Student: The target is Elongin-B: MDVFLMIRRHKTTIFTDAKESSTVFELKRIVEGILKRPPDEQRLYKDDQLLDDGKTLGECGFTSQTARPQAPATVGLAFRAEDTFEALCIEPFSSPPELPDVMKPQDSGSSANEQAVQ

The starting nanobody, numbered sequentially like the target, is: QVQLQESGGGLVQAGGSLRLSCAASGSGFSIPIMGWYRQAPGKEREFVATINDGGRTNYADSVKGRFTISRDNAKNTVYLQMNSLKPEDTAVYYCAVALRYLPHRSIYVSYWGQGTQVTVSS

Computed backbone of the complex, before any changes:
């Protein structure tokens, strides 16, 4: 089952899908590929709860019913600065309704019909 | 890293017009979606308009018919033409972009600008 996520830190948001069975650590690997910080320099959060690397996204409460393409769930992200982690800080957007359209087609048929991407 | 430079904000009388610009640098060739958001004092940040790389637009109901979003793909620049301005349009206007990071996977990254103040006096 797929979950749709916004991984957010400061003014940056990563929109991605993942499997409910994927681990928090695997999500940190996606962040590493994009933001170039290794998993041991990352903390991921659901709300204000720190997530354990070995737990699945489903075990953390991300489900296909609550983490949907039109309403993705938020994962908080903090980085380690030298020997301490920064405080979690996400710019306070309550839910910008139109920017995440890059995760879904305007007419759902175009994206659904073109799933074989390179 | 993408850098966003907003410009065009200022003080204007009600009924007036302003044109906001936001240049995105450091992104390479294609930015799939660009947009504008605004935040008035004491309110949550709200959607204003978006435009994709094919020119499809979306607008908030409160600005339809008064605001026009456009983009110059060669300059990676998005514009917001704001006409018939009302005092209710007073806000900090934020540019935002979304980039496709891994084209073979549906992964996008968004960035937000610092904002530009628009003040509409009566």
């Amino acid at each position: 089952m797929d979950v749709f996520l916004m991984i957010r830190r400061h003014k940056t948001t990563i929109f991605t899908d993942a499997k409910e069975s994927s681990t928090v650590f695997e999500l940190k690997r996606i962040v590493e590929g994009i933001l170039k910080r290794p998993p041991d320099e990352q903390r991921l959060y659901k709300d204000d709860q720190l997530l354990d690397d070995g737990k699945t996204l489903g075990e953390c409460g991300f489900t296909s019913q609550t983490a949907r393409p039109q309403a993705p769930a938020t994962v908080g992200l903090a980085f380690r600065a030298e020997d301490t982690f920064e405080a979690l800080c996400i710019e306070p957007f309550s839910s910008p309704p139109e920017l995440p359209d890059v995760m879904k087609p305007q007419d759902s048929g175009s994206s659904a019909n073109e799933q074989a991407v390179q | 890293q993408v850098q966003l430079q907003e410009s065009g904000g200022g003080l204007v009388q009600a009924g007036g017009s302003l044109r906001l610009s936001c240049a995105a640098s450091g992104s390479g060739f294609s930015i799939p979606i660009m947009g504008w958001y605004r935040q008035a004092p004491g309110k949550e940040r709200e959607f204003v308009a978006t435009i994709n790389d094919g020119g499809r637009t979306n607008y908030a109901d409160s600005v339809k018919g008064r605001f026009t979003i456009s983009r110059d793909n060669a300059k990676n620049t998005v514009y917001l033409q704001m006409n018939s301005l009302k005092p209710e349009d007073t806000a900090v206007y934020y540019c935002a972009v979304a980039l496709r990071y891994l084209p073979h996977r549906s992964i996008y990254v968004s960035y937000w600008g610092q904002g530009t103040q628009v003040t509409v006096s009566s």

Tutor: All the structures and binding effects we discuss are inferred by computation, not observed in experiments.

Student: Before I put Tyr108Asp on the order sheet, tell me: does it hurt binding?

Tutor: Yes, predicted binding suffers. Neither the starting design nor this CDR3 variant has a reliable placement on the target, so contacts cannot explain why. The start remains our reference, the best design so far.

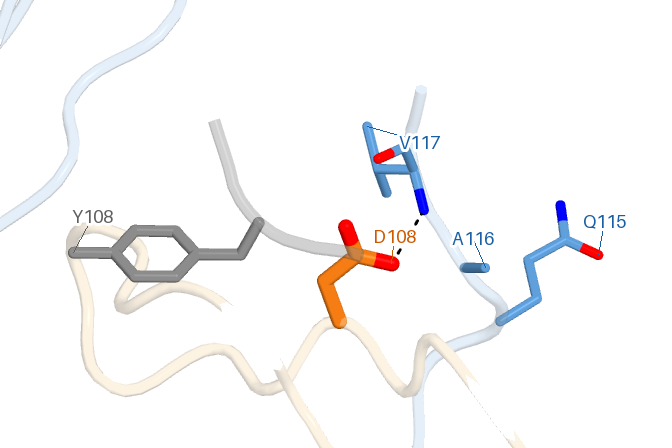
Tyr108Asp near target Gln115, Ala116 and Val117, with the old side chain in gray, the new in orange and target residues in blue. These views use one predicted model apiece and draw its polar contacts as dashes; the description keeps to bonds found in a majority of the models.

Student: Would the Ser110Asp variant bind more weakly than the reference, or more strongly?

Tutor: More weakly, the predictions say. This also adds a negative charge to CDR3, but the binding arrangement is still too uncertain to interpret.

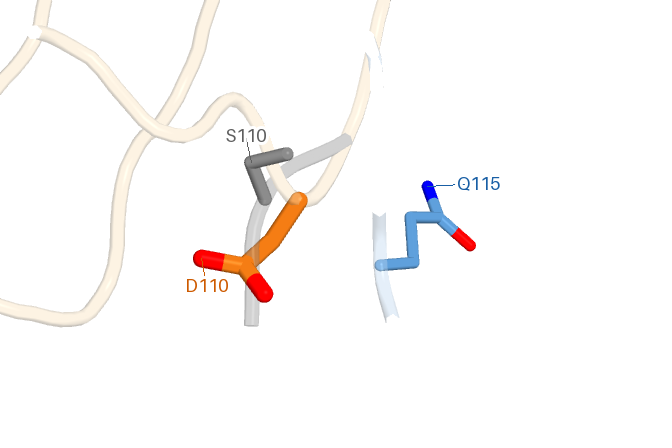
Ser110Asp with target Gln115.

Student: Does Gly28Glu represent an improvement?

Tutor: Yes, a predicted improvement, and it becomes the reference. The nanobody now takes a credible position, although this CDR1 glutamate makes no consistent contact with the target. Replacing a flexible glycine may help by limiting the loop's shapes.

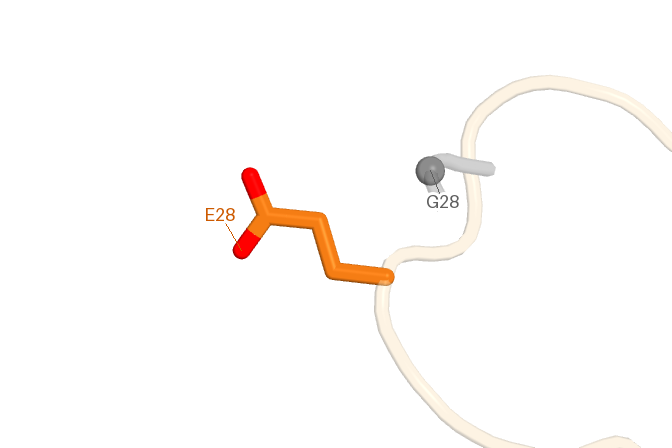
Gly28Glu, with no target residue near enough to draw.

Student: Before I order Arg105Tyr, does it hurt binding?

Tutor: No, it's predicted to be essentially neutral, so the reference stays. The nanobody shifts, but neither the charged nor the aromatic side chain at this CDR3 position steadily engages the target.

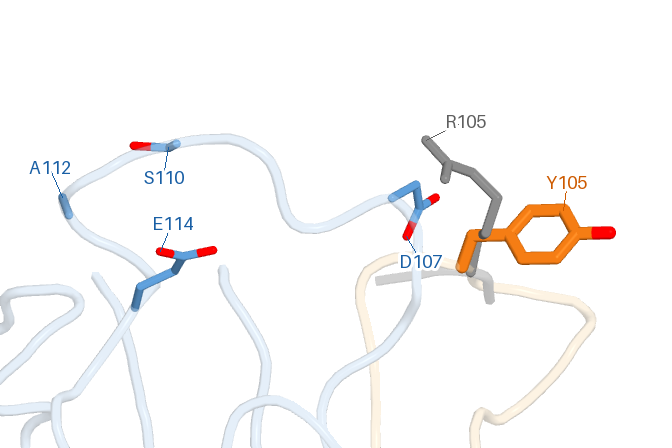
Arg105Tyr with target Asp107, Ser110, Ala112 and Glu114.

Student: Would Tyr101Ser make binding weaker or stronger?

Tutor: Weaker, as modelled. In CDR3, Tyr101 hydrogen-bonds to the backbone of target Gly33 and rests against target Ile34. Serine keeps a hydroxyl but probably lacks the reach and nonpolar surface for those jobs, and the placement becomes uncertain.

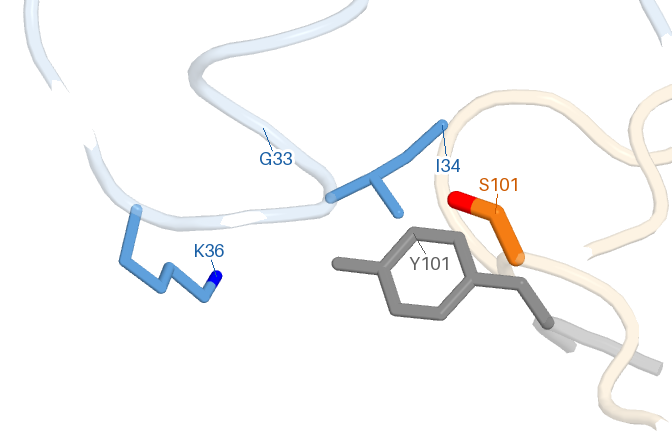
Tyr101Ser with target Gly33, Ile34 and Lys36.

Student: Is Arg105Pro an improvement?

Tutor: Yes, computed binding improves, and we carry it forward. Proline makes no lasting target contact either, but the nanobody repositions and its Glu28 gains a salt bridge to target Lys36. Tyrosine also removes the charge, without benefit, so I suspect proline's restraint on the CDR3 backbone matters.

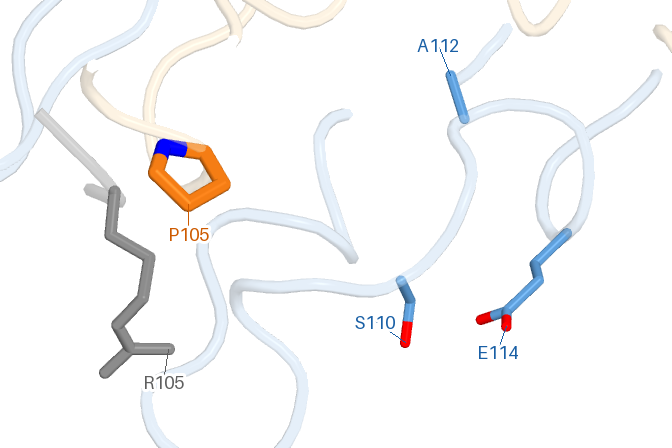
Arg105Pro with target Ser110, Ala112 and Glu114.

Student: Before Val109Thr goes on the order sheet, does it cost any binding?

Tutor: Yes, predicted binding suffers badly. Val109 in CDR3 nestles against target Ile14 and Ile34, whereas the variant has no dependable arrangement. Threonine is nearly the same size, which suggests that a hydroxyl is unwelcome on this hydrophobic patch.

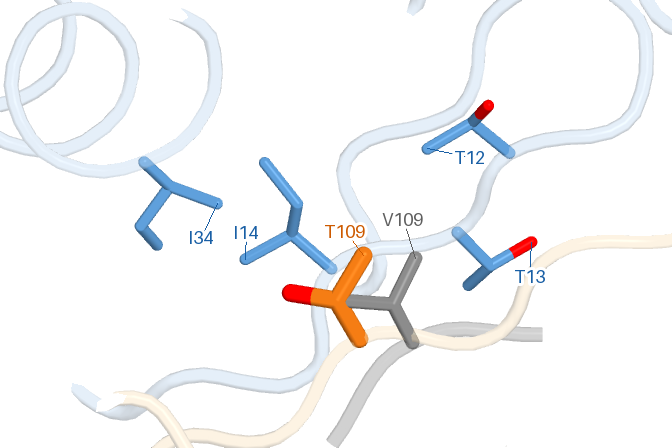
Val109Thr with target Thr12, Thr13, Ile14 and Ile34.

Student: Would Glu28Asn bind more weakly or more strongly?

Tutor: More strongly, by prediction, so Asn28 joins Pro105 in the reference. The nanobody shifts, and the salt bridge to target Lys36 gives way to a glancing contact. That bridge appears dispensable, though the contacts don't explain the gain.

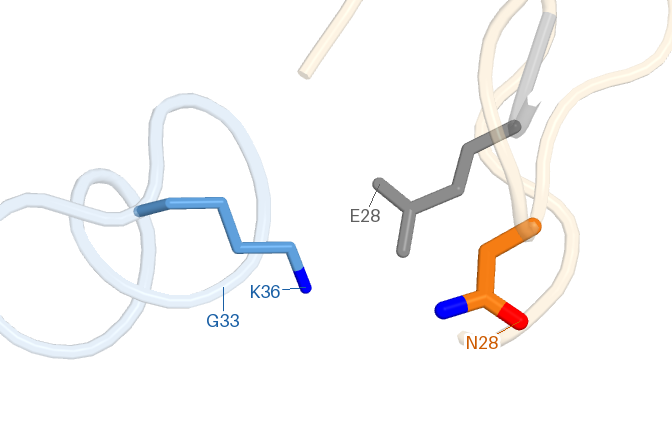
Glu28Asn with target Gly33 and Lys36.

Student: Does Arg100Pro improve binding?

Tutor: No, it's a large predicted regression. Arg100 has no regular partner on the target, yet with proline the complex is poorly defined. Proline restricts the backbone and removes its amide hydrogen, which this part of CDR3 may not tolerate.

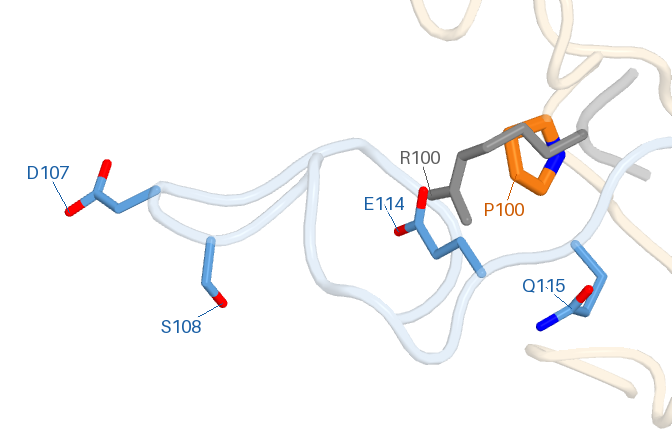
Arg100Pro with target Asp107, Ser108, Glu114 and Gln115.

Student: If I order Tyr101Thr, should I expect binding to suffer?

Tutor: Yes, expect a large loss. The hydrogen bond and packing with target Gly33 disappear, and threonine only grazes target Ile34. As the nanobody shifts, its Leu102 meets that isoleucine while its Phe29 leaves. Like serine, threonine seems too short to replace tyrosine.

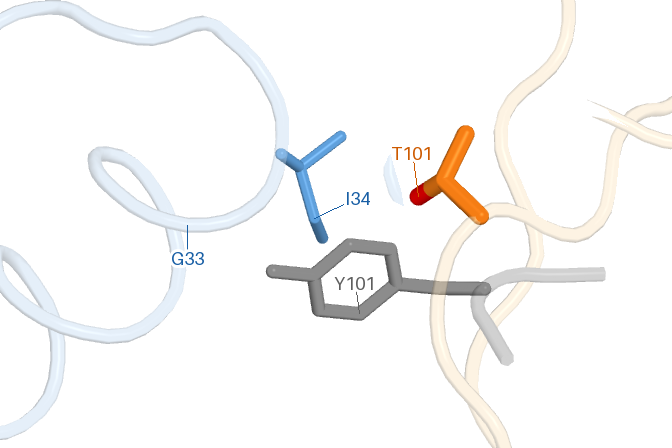
Tyr101Thr with target Gly33 and Ile34.

Student: Would Ser106Thr be weaker or stronger than the reference?

Tutor: Weaker, in the predictions. This CDR3 serine brushes target Phe15 and Asp17, while threonine keeps only the light Phe15 contact as the nanobody moves. Its extra methyl may disturb the loop, but such faint contacts explain little.

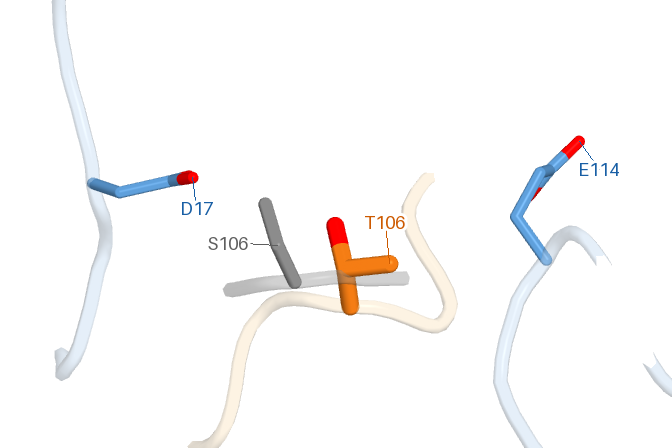
Ser106Thr with target Asp17 and Glu114.

Student: Does Phe29Arg represent an improvement?

Tutor: No, computed binding falls sharply. Phe29 in CDR1 lies against target Ile34, and with arginine no convincing placement emerges. A flexible, charged side chain is probably a poor partner for that nonpolar surface.

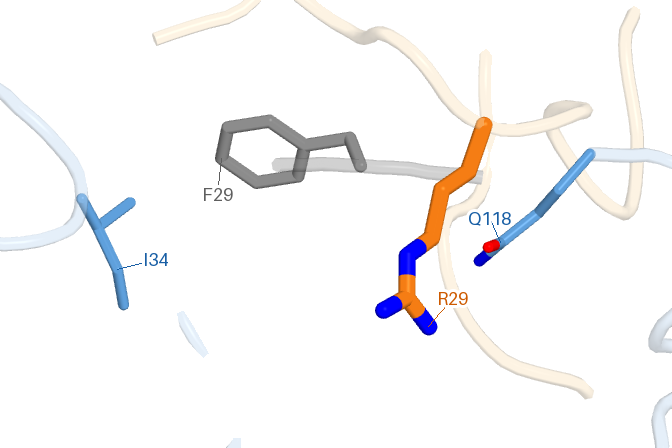
Phe29Arg with target Ile34 and Gln118.

Student: Before I add Ile107Phe to the order, does it hurt?

Tutor: Yes, modelled binding is far worse. Ile107 in CDR3 sits against target Thr16, on a strand, and the variant cannot be placed reliably. Both side chains are hydrophobic, so the ring's size or shape is the likely problem.

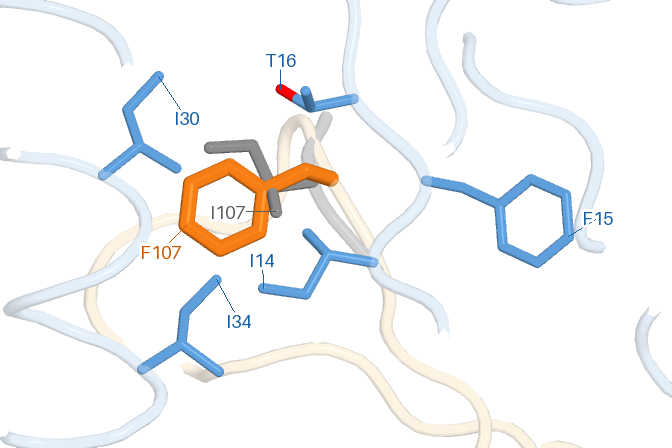
Ile107Phe with target Ile14, Phe15, Thr16, Ile30 and Ile34.

Student: Would Ser110Gly weaken or strengthen binding?

Tutor: It's predicted to weaken it greatly. The main-chain hydrogen bond with target Thr13 survives, and binder Tyr37 and Val109 even gain packing with target Pro97 and Ile34, respectively. The contacts therefore don't explain the loss. Glycine may make this stretch of CDR3 too flexible, although the earlier aspartate result suggests that not just any side chain will do.

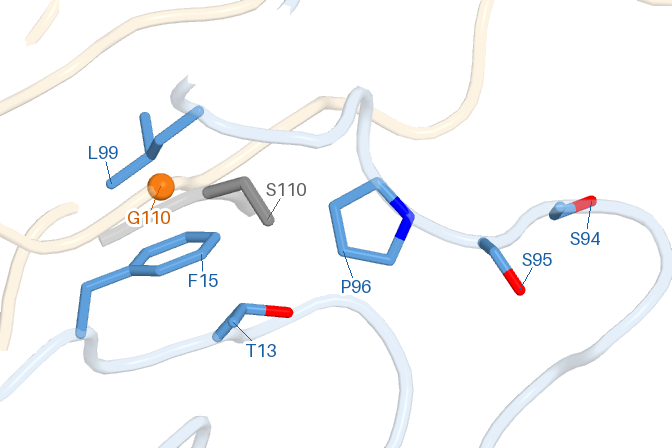
Ser110Gly with target Thr13, Phe15, Ser94, Ser95, Pro96 and Leu99.

Student: Is Val109Tyr an improvement?

Tutor: No, a large predicted regression. In the current reference, valine contacts target Ile14, and with tyrosine the binding arrangement becomes unclear. The ring is probably too bulky for this spot.

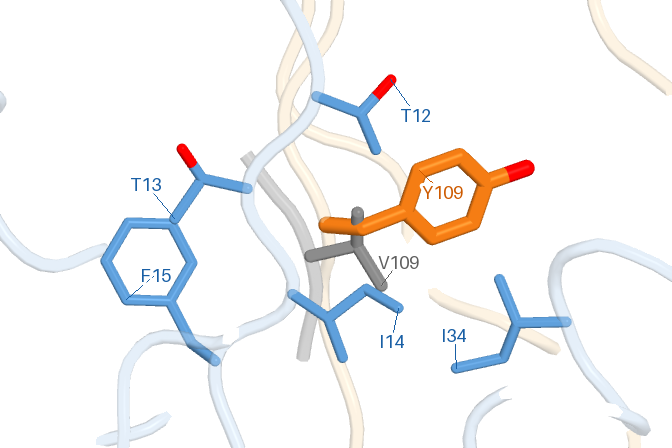
Val109Tyr with target Thr12, Thr13, Ile14, Phe15 and Ile34.

Student: Before I order Val109Gln, does it harm binding?

Tutor: Yes, severely, according to the predictions. Again no trustworthy complex emerges once valine's contact with target Ile14 is removed. Glutamine is longer and polar, and together with threonine and tyrosine it suggests a need for something both compact and nonpolar.

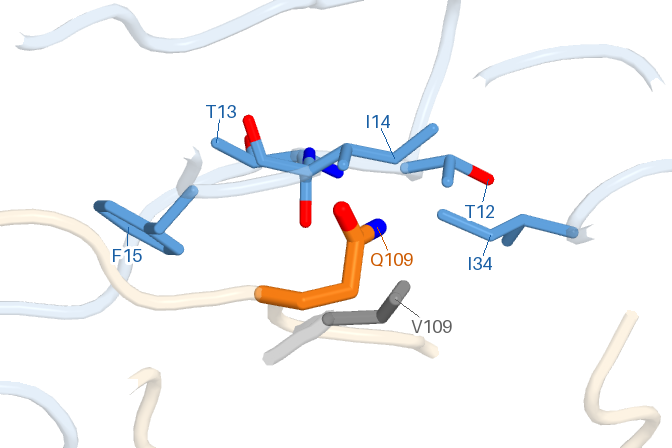
Val109Gln with target Thr12, Thr13, Ile14, Phe15 and Ile34.

Student: Would Ala98Leu bind more weakly or more strongly?

Tutor: More strongly, as computed, and it becomes the reference. Alanine, near the start of CDR3, only skims target Leu99 and Met103. Leucine packs against target Leu99, in a loop, as the nanobody adjusts its position. The longer hydrophobic side chain plausibly fills space that alanine leaves open.

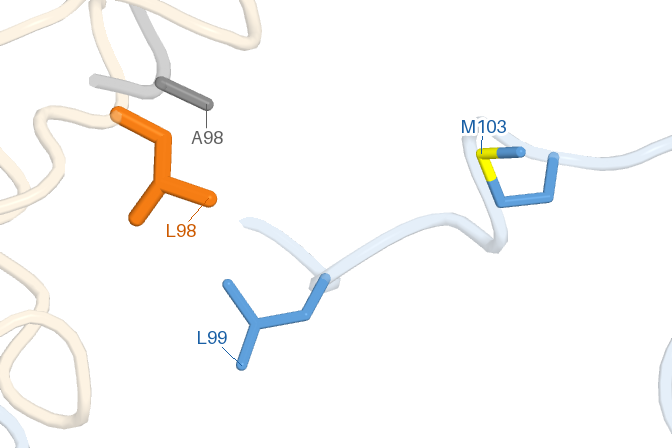
Ala98Leu with target Leu99 and Met103.

Student: Does Arg56Asn improve on that?

Tutor: No, predicted binding is about the same, so arginine stays. This CDR2 residue makes only marginal contact with target Gln106, and asparagine has no steady partner, so little seems to be at stake.

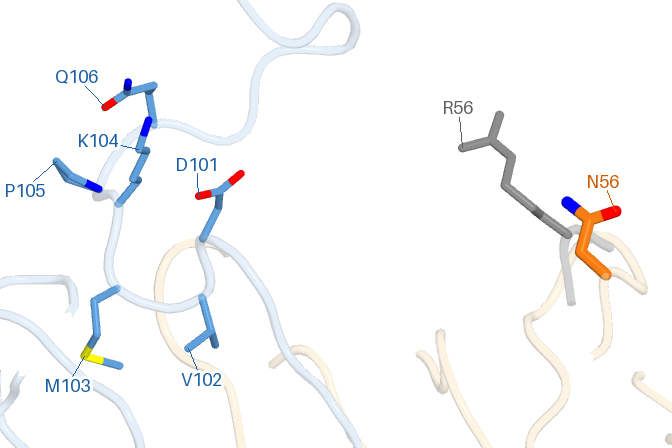
Arg56Asn with target residues Asp101 through Gln106.

Student: Before I put Phe29Ile on the order sheet, does it hurt binding?

Tutor: Yes, the predicted loss is large. Isoleucine loses the contact with target Ile34, and binder Tyr101 also loses its hydrogen bond and packing with target Gly33. Since arginine also fares badly, I infer that the aromatic ring itself matters, perhaps helping to position Tyr101.

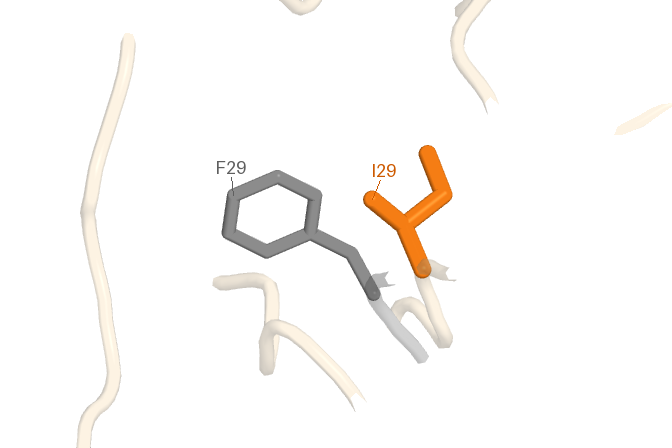
Phe29Ile, with no target residue near enough to draw.

Student: Which design comes out best overall?

Tutor: Gly28Asn/Ala98Leu/Arg105Pro, which has a confidently modelled interface and is predicted to bind far better than the start: QVQLQESGGGLVQAGGSLRLSCAASGSNFSIPIMGWYRQAPGKEREFVATINDGGRTNYADSVKGRFTISRDNAKNTVYLQMNSLKPEDTAVYYCAVLLRYLPHPSIYVSYWGQGTQVTVSS

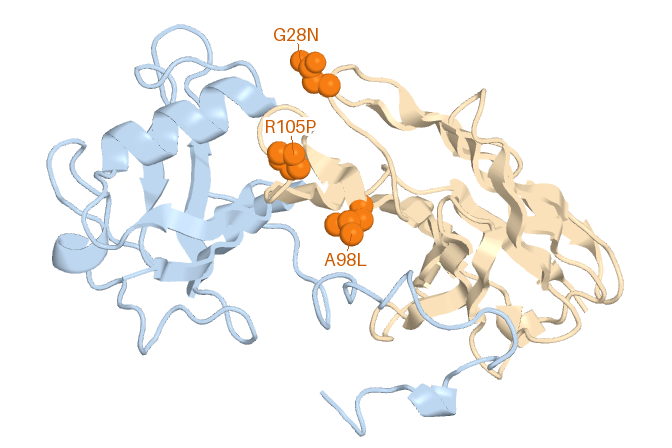
The whole complex, with Elongin-B in pale blue, the nanobody in pale orange and the Gly28Asn/Ala98Leu/Arg105Pro side chains as orange spheres.

Student: So what does this target want from a binder?

Tutor: The predictions favor backbone pairing along a target strand and its adjoining loop, with binder Tyr108, Ser110 and Trp112 hydrogen-bonded to target Phe15, Thr13 and Lys11, respectively. Alongside, they favor branched nonpolar side chains, with binder Val109 on target Ile14 and binder Ile107 on target Thr16 and Ile34. At the target helix, the binder's aromatic Phe29 and Tyr101 both cover Ile34, and the tyrosine also hydrogen-bonds to the target's Gly33 backbone.

The target's loop from Phe93 to Val102 offers more packing. Binder Leu98 meets target Leu99, binder Ile33 meets target Val102, and framework Tyr37, Glu44 and Arg45 meet target Pro97, Ser94 and Phe93. Binder Asn28 and Pro105 are favored despite little direct contact.

On the binder, the predictions argue against losing the rings at 29 or 101, polarity or bulk at 109, phenylalanine at 107, threonine at 106, proline at 100 and glycine at 110. Aspartate at 108 or 110 is also disfavored, though that evidence comes from the poorly placed starting design.